Designing a minibinder for an actinomycete cupin protein

The target is a cupin domain-containing protein from Actinomycetes, possibly just one domain of it.

Target sequence: MIVAPGTGPALVRSTGSAPGRWQCLARRGMLFSECESVEHWDLPLGAVIPVEAAHGVEEAVVVLTGALTATIDGATVHASAGTCLFIPAGSDGILCAGTDRTRLLSVRCLPAQIAARLPVRIPELRPAAAPT

The binding site takes in the target's N-terminal strand, a sheet surface bearing tryptophans and charged side chains, and a stretch near the C-terminus. A 91-residue minibinder meets it mainly through one strand, two helices and the connecting loops.

Starting binder: QKVYVFNPDSLEPNIKKVEKFAEEIEDEEVRNILLSLQIDQILKMLGNIKDARELEIAKRFVEVELKRTKSRKLKEELRELKAALEEVERQ

Structure prediction before any mutation:
Amino acid sequence: MIVAPGTGPALVRSTGSAPGRWQCLARRGMLFSECESVEHWDLPLGAVIPVEAAHGVEEAVVVLTGALTATIDGATVHASAGTCLFIPAGSDGILCAGTDRTRLLSVRCLPAQIAARLPVRIPELRPAAAPT
Amino acid sequence: QKVYVFNPDSLEPNIKKVEKFAEEIEDEEVRNILLSLQIDQILKMLGNIKDARELEIAKRFVEVELKRTKSRKLKEELRELKAALEEVERQ
């Protein structure tokens, strides 16, 4: 079992809004799977997250609270809480928060054809200290 | 049963791993993806850089990868990261 305590959310700047709050919950090096990251966002109204083809990831975005407008490869989708958006690798666009306190969970994975060309994944883990 | 602790926002282990992979991977497409993902992570973590040591590690990563890469897109991403790190340093 792996515990990811984190250091708290980072403030990420967004043009035209207050900063978003971002937290990495899991990243490459924690698992044997090809999961690149699990990320949590807490966004003010109008905050924008870019979707960039260069990252090479497939991405699942779950709207936990609030509302999200996704403009991906020229298509626009409005998503409320409980919606999951699956964004294929090679996509470009933006995700825009439609309310204050729009909270997202993002899971980013490499496609199998990319993952097959990576070095063998060996998790870099340290045993937890025993509680006293 | 063993319990592991892993801090996903630790810069140094992340950067060292990506640098090692970048040297070992002959496939330019895969290398560019890994570097682009690492740049994205550092950009998001800027507000959590704790001390001058972490800042220096990130700046050194940018300097090394700017010299190595022949990708125009990665150079743009690295220059953006460089500017963001310089702004953090001024504060």
């Amino acid at each position: 079992m792996i515990v990811a305590p984190g250091t708290g959310p980072a403030l990420v700047r967004s043009t035209g809004s207050a900063p978003g709050r971002w937290q990495c919950l899991a990243r490459r090096g924690m698992l044997f799977s090809e999961c690149e990251s699990v990320e949590h966002w807490d966004l003010p109204l109008g905050a924008v997250i870019p979707v960039e083809a260069a990252h090479g990831v497939e991405e699942a975005v779950v709207v936990l609270t609030g509302a999200l407008t996704a403009t991906i490869d020229g298509a626009t989708v409005h998503a409320s809480a409980g919606t999951c958006l699956f964004i294929p690798a090679g996509s470009d666009g933006i995700l825009c928060a439609g309310t204050d306190r729009t909270r997202l969970l993002s899971v980013r994975c490499l496609p199998a054809q990319i993952a097959a060309r990576l070095p063998v994944r060996i998790p870099e883990l340290r045993p937890a200290a025993a509680p006293t | 049963q063993k319990v592991y602790v892993f801090n996903p926002d630790s810069l140094e282990p992340n950067i060292k791993k990506v640098e090692k992979f970048a040297e070992e991977i002959e496939d330019e497409e895969v290398r560019n993806i890994l570097l682009s993902l690492q740049i994205d992570q550092i950009l998001k973590m800027l507000g959590n850089i704790k001390d001058a040591r972490e800042l220096e590690i990130a700046k050194r990563f940018v300097e090394v990868e700017l010299k190595r890469t022949k990708s125009r897109k990665l150079k743009e991403e690295l220059r953006e990261l460089k500017a963001a790190l310089e702004e953090v340093e001024r504060q």

All structures and outcomes here are computed predictions, and none has been tested experimentally. Each candidate is made from, and compared with, the parent sequence, meaning the best design so far. Mutations are carried forward only where stated.

1. Q: Binder loop residue D9 rests against target T7 and hydrogen-bonds to its side chain and backbone. Is the binder improved by D9N? A: It appears not; predicted binding is about the same. Asparagine bonds to target T7 and the backbone of target C24, suggesting that the charge is dispensable.

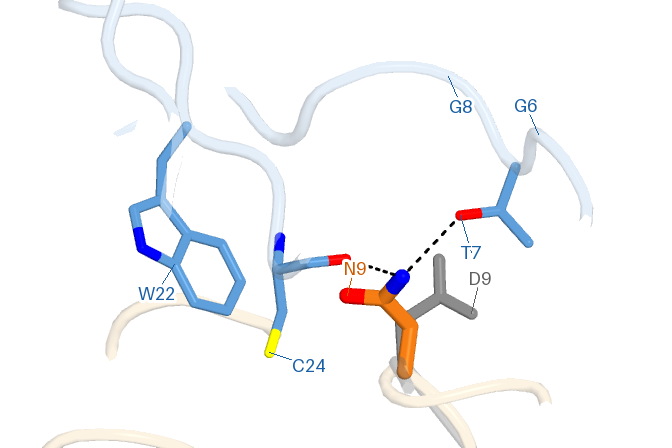
D9N, with the old side chain gray, the new one orange, and target residues including T7 and C24 blue. The close-ups each come from a single predicted structure, whose polar contacts are dashed; the description keeps to bonds found in a majority of the models.

2. Q: In the binder's second helix, K44 lies against target V12, W22 and W41 and forms a salt bridge with target E39. What would you expect from K44L? A: Expect weaker binding, likely. Leucine keeps the nonpolar contacts but cannot pair with E39, which may explain the loss.

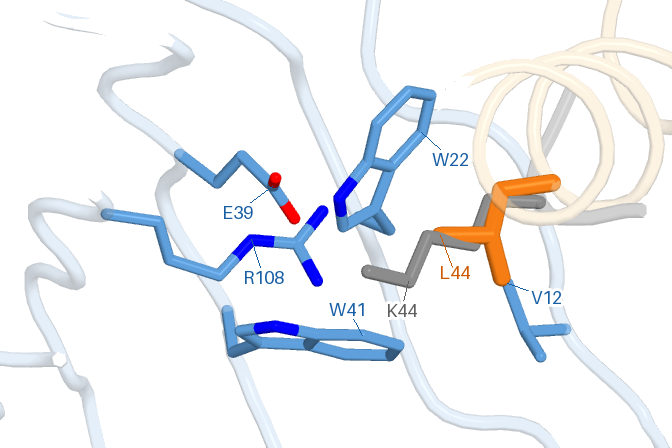
K44L among target V12, W22, E39, W41 and R108.

3. Q: Further along that helix, N48 touches target A10 and hydrogen-bonds to the backbone of target G8. Does N48L improve recognition? A: No; predicted recognition is essentially unaffected. Leucine touches both residues, perhaps making up for the missing hydrogen bond.

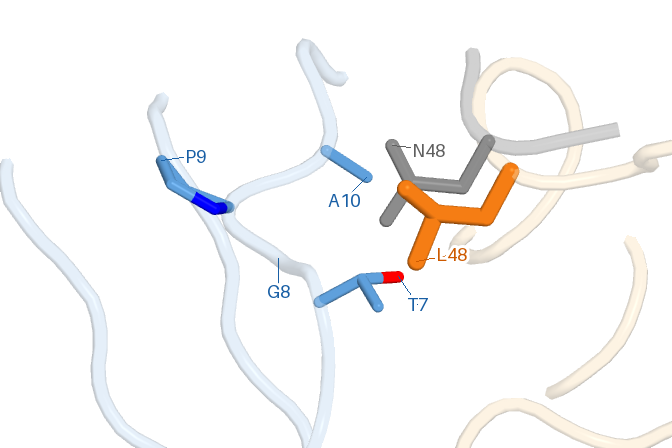
N48L beside target T7, G8, P9 and A10.

4. Q: The binder's last residue, Q91, only grazes target R13. Does Q91G help, hurt or prove neutral? A: Neutral, by prediction. Glycine makes no lasting target contact, and there was probably little to lose.

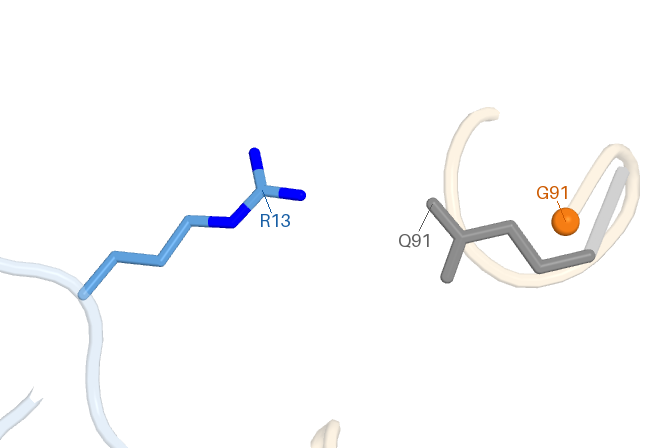
Q91G near target R13.

5. Q: Binder loop residue I25 touches target P119, while S36 in the second helix brushes target A54 and H55. Would I25V with S36V raise or lower binding? A: Neither; predicted binding stays about level. Binder V25 still reaches P119, and binder V36 settles against H55. Elsewhere, binder D40 loses its salt bridge to target R108.

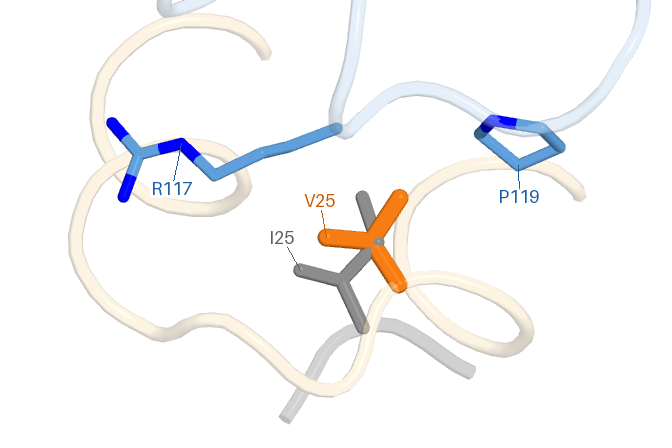
I25V beside target R117 and P119.

6. Q: L37, in the binder's second helix, sits against target E36, H55 and V57. Is L37Q worth synthesizing for tighter binding? A: Probably not; modelled binding looks unchanged. Glutamine gives up V57 but hydrogen-bonds to the H55 backbone, possibly an even trade.

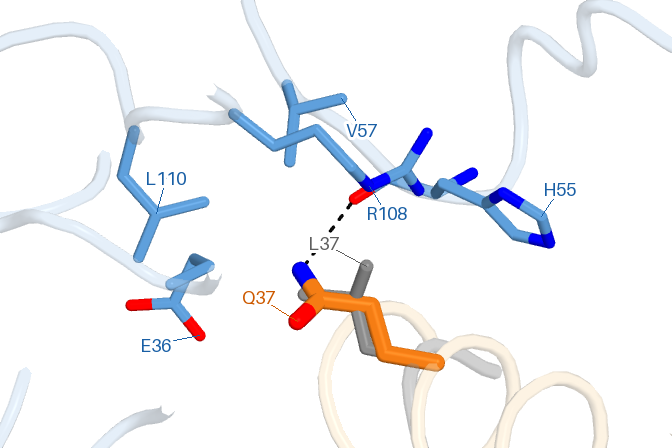
L37Q among target E36, H55 and V57.

7. Q: Binder strand residue V5 touches target P5 and A128 and shares a backbone hydrogen bond with target R126. Is the binder improved by V5L? A: It appears not; the prediction hardly moves. Leucine exchanges those interactions for contact with target V3. The contacts do not explain why this is tolerated.

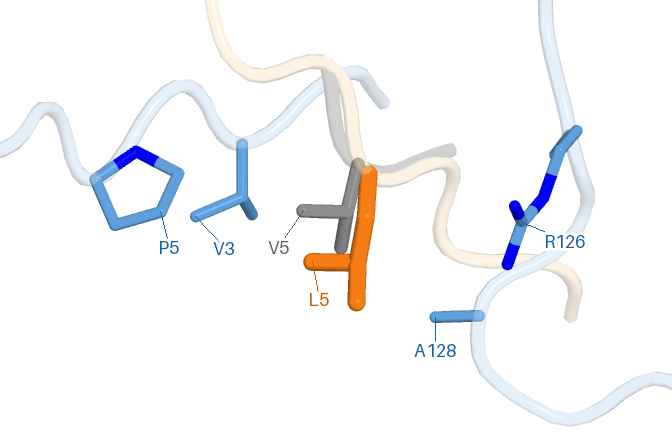
V5L with target V3, P5, R126 and A128.

8. Q: In the binder's second helix, Q41 skims target W22, C24 and R27. What would you expect from Q41I? A: Expect roughly unchanged binding. Isoleucine sits more firmly against W22 and R27, but binder F6, P8 and N14 lose interactions with R27, perhaps cancelling the gain.

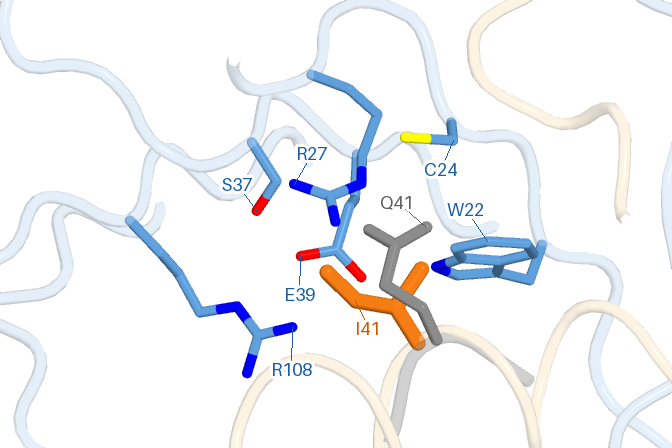
Q41I near target W22, C24 and R27.

9. Q: Just before the binder's strand, K2 shares a backbone hydrogen bond with target M1. Does K2L improve recognition? A: No; computed recognition is much the same. Leucine has no stable target contact, suggesting that this terminal bond contributes little.

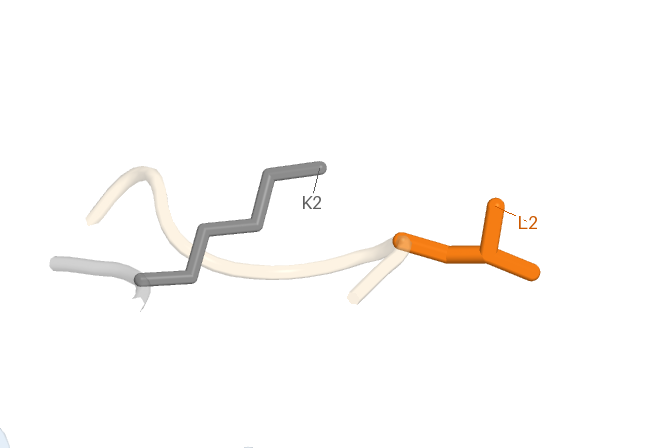
K2L, with the old binder overlaid on the new pose and no target residue close enough to draw.

10. Q: Binder strand residue V3 touches target M1 and A128 and pairs with the A128 backbone. How would you rate V3E: helpful, harmful or neutral? A: Neutral, as modelled. Glutamate stays against A128, which may be enough, although backbone hydrogen bonds along the strand are lost.

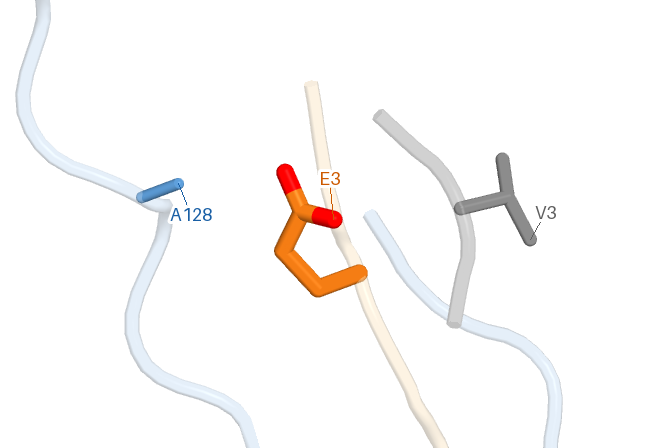
V3E beside target A128, with the old binder overlaid on the new pose.

11. Q: Binder loop residue S10 scarcely reaches target R27, and F21 in the first helix leans on target P119. Would S10D with F21D raise or lower binding? A: Raise it, the prediction says, and this becomes the parent sequence. Binder D21 keeps the P119 contact and adds a salt bridge to target R28, while binder D10 only grazes target T7. The new charge pair is a plausible cause, but neither mutation is tried alone.

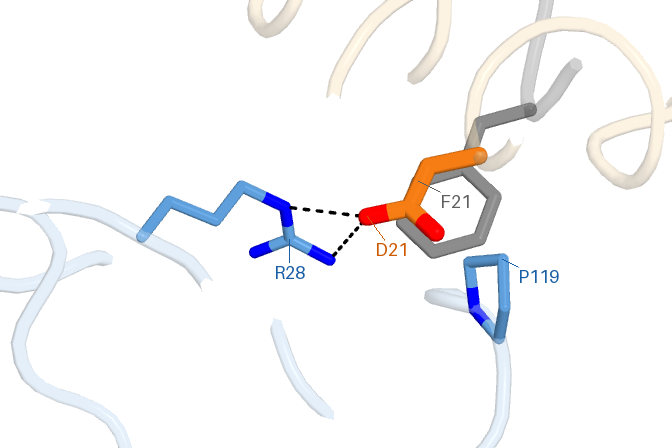
F21D with target R28 and P119.

12. Q: Binder K44 still lies across target V12, W22 and W41, paired with target E39 and close to the positive target R108. Is K44R worth synthesizing for tighter binding? A: No, it is predicted to bind worse. Arginine keeps the same partners, so the contacts do not explain the drop. Taken with K44L, this suggests that the site suits both lysine's charge and its slimmer tip.

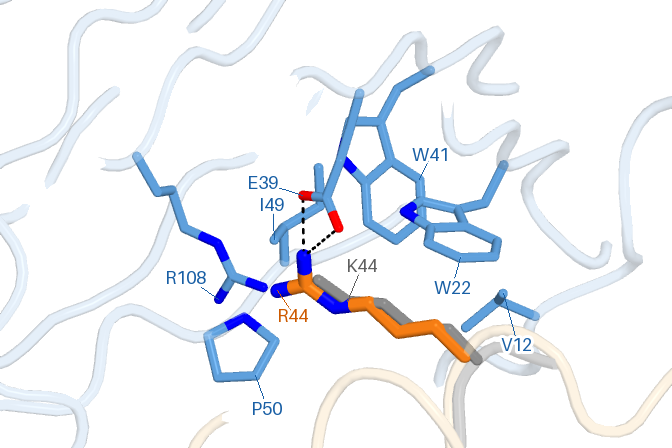
K44R among target V12, W22, E39, W41 and R108.

13. Q: N14, in the binder's first helix, rests against target R27. Is the binder improved by N14W? A: It appears not; predicted binding holds steady. Tryptophan also lies against R27, and the backbones of binder P8 and D10 gain hydrogen bonds to it. Contacts lost along the same binder loop may offset this.

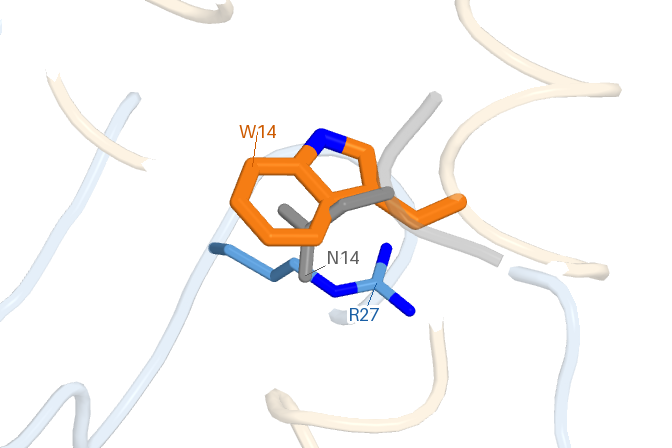
N14W beside target R27.

14. Q: D40, in the binder's second helix, touches target H55 and pairs with target R108, close to the acidic target E39 and E52. What would you expect from D40H? A: Expect weaker binding, probably. Histidine hydrogen-bonds to H55 but loses the R108 salt bridge, and binder E29 loses its bridge to target R117. These losses may contribute, although candidates 5 and 6 lose the R108 bridge without evident cost.

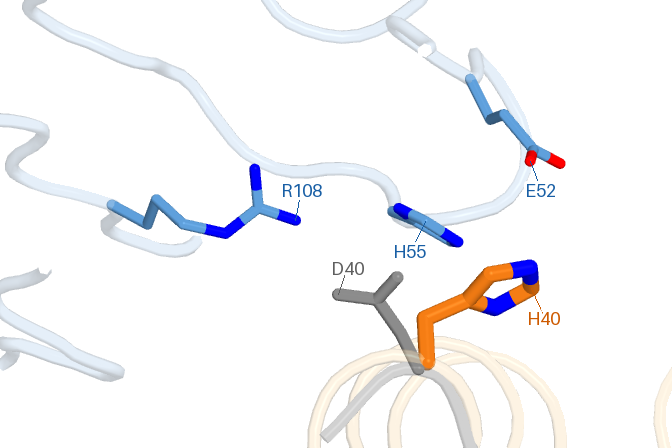
D40H among target E52, H55 and R108.

15. Q: Binder L34, in the second helix, touches target R28, and binder E77, in the fourth, sits near the like-charged target E52. Does L34K with E77D improve recognition? A: No; modelled recognition is about the same. The lysine pairs with target E36 and touches target L118, but repulsion from R28 may counter that. The aspartate remains near E52.

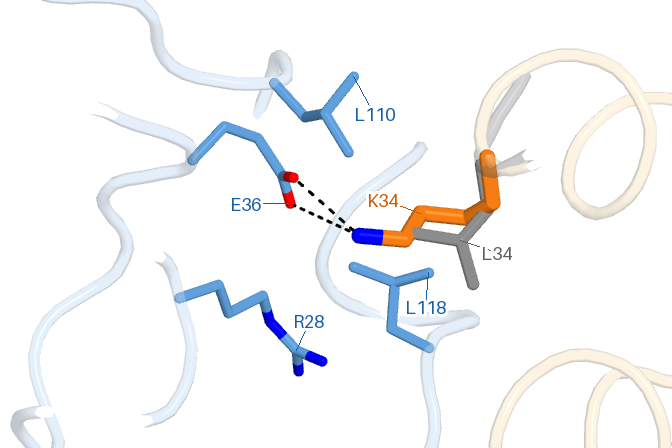
L34K among target R28, E36, L110 and L118.

16. Q: Binder N14 still contacts target R27. Does N14A help, hurt or prove neutral? A: It helps predicted binding and joins the parent sequence. Alanine keeps the R27 contact, while binder L37 and M45 gain contacts with target E36 and C24, respectively. Since tryptophan brings no gain, a small, helix-favoring residue may let the interface settle better.

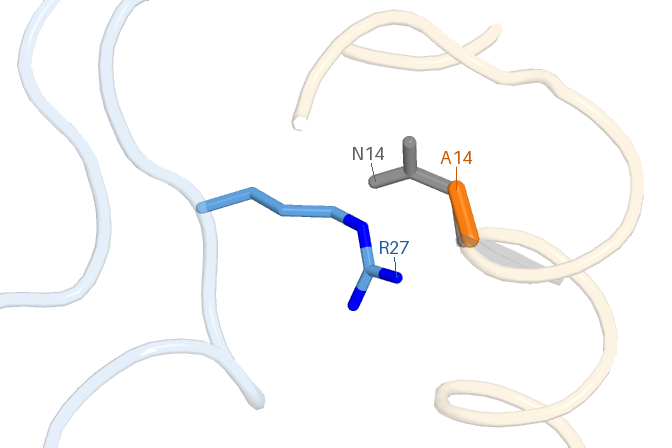
N14A beside target R27.

17. Q: Binder V3 still touches target M1 and A128, with a backbone hydrogen bond to the latter. Relative to the parent sequence, would V3A raise or lower binding? A: Lower it, according to the prediction. Alanine only brushes target M1, V3 and A128. Because glutamate is tolerated here, the need may be for a side chain large enough to lie against A128.

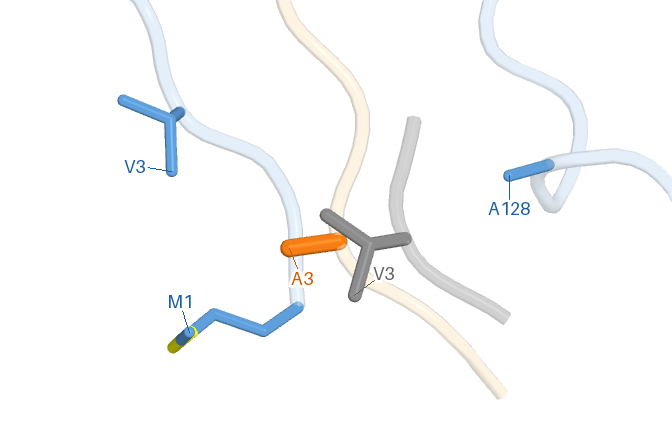
V3A near target M1, V3 and A128.

The best design is candidate 16, which carries S10D, N14A and F21D. It is predicted to bind far better than the starting binder, and its interface is modelled with confidence.

Final binder: QKVYVFNPDDLEPAIKKVEKDAEEIEDEEVRNILLSLQIDQILKMLGNIKDARELEIAKRFVEVELKRTKSRKLKEELRELKAALEEVERQ

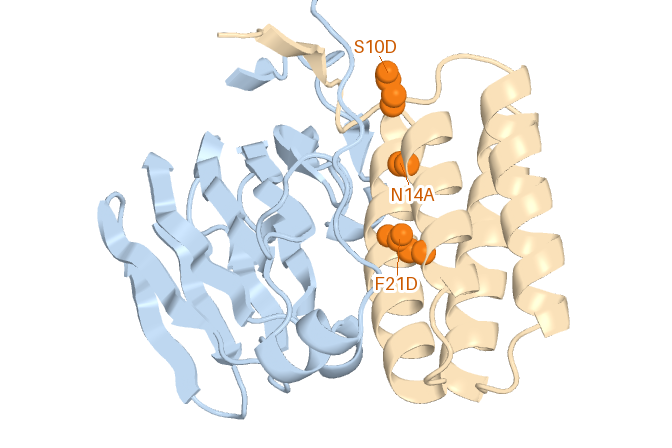
The final complex, with the target pale blue, the binder pale orange, and the side chains changed by S10D, N14A and F21D as orange spheres.

What does this target want from a binder? The predictions favor a strand at binder positions 3 to 6 that pairs its backbone with both ends of the target chain, with something larger than alanine at position 3. In the first helix they favor alanine at 14, against target R27, and aspartate at 21, facing target R28, although the latter is assessed only together with aspartate at 10.

In the binder's second helix, the predictions favor lysine at 44, spanning the target's tryptophans to reach its E39, and aspartate at 40, beside target H55 and R108. They argue against leucine or arginine at 44 and histidine at 40. Binder positions 5, 9, 37, 41 and 48 tolerate the substitutions tried, and extra nonpolar contact at 41 or 48 brings no predicted gain.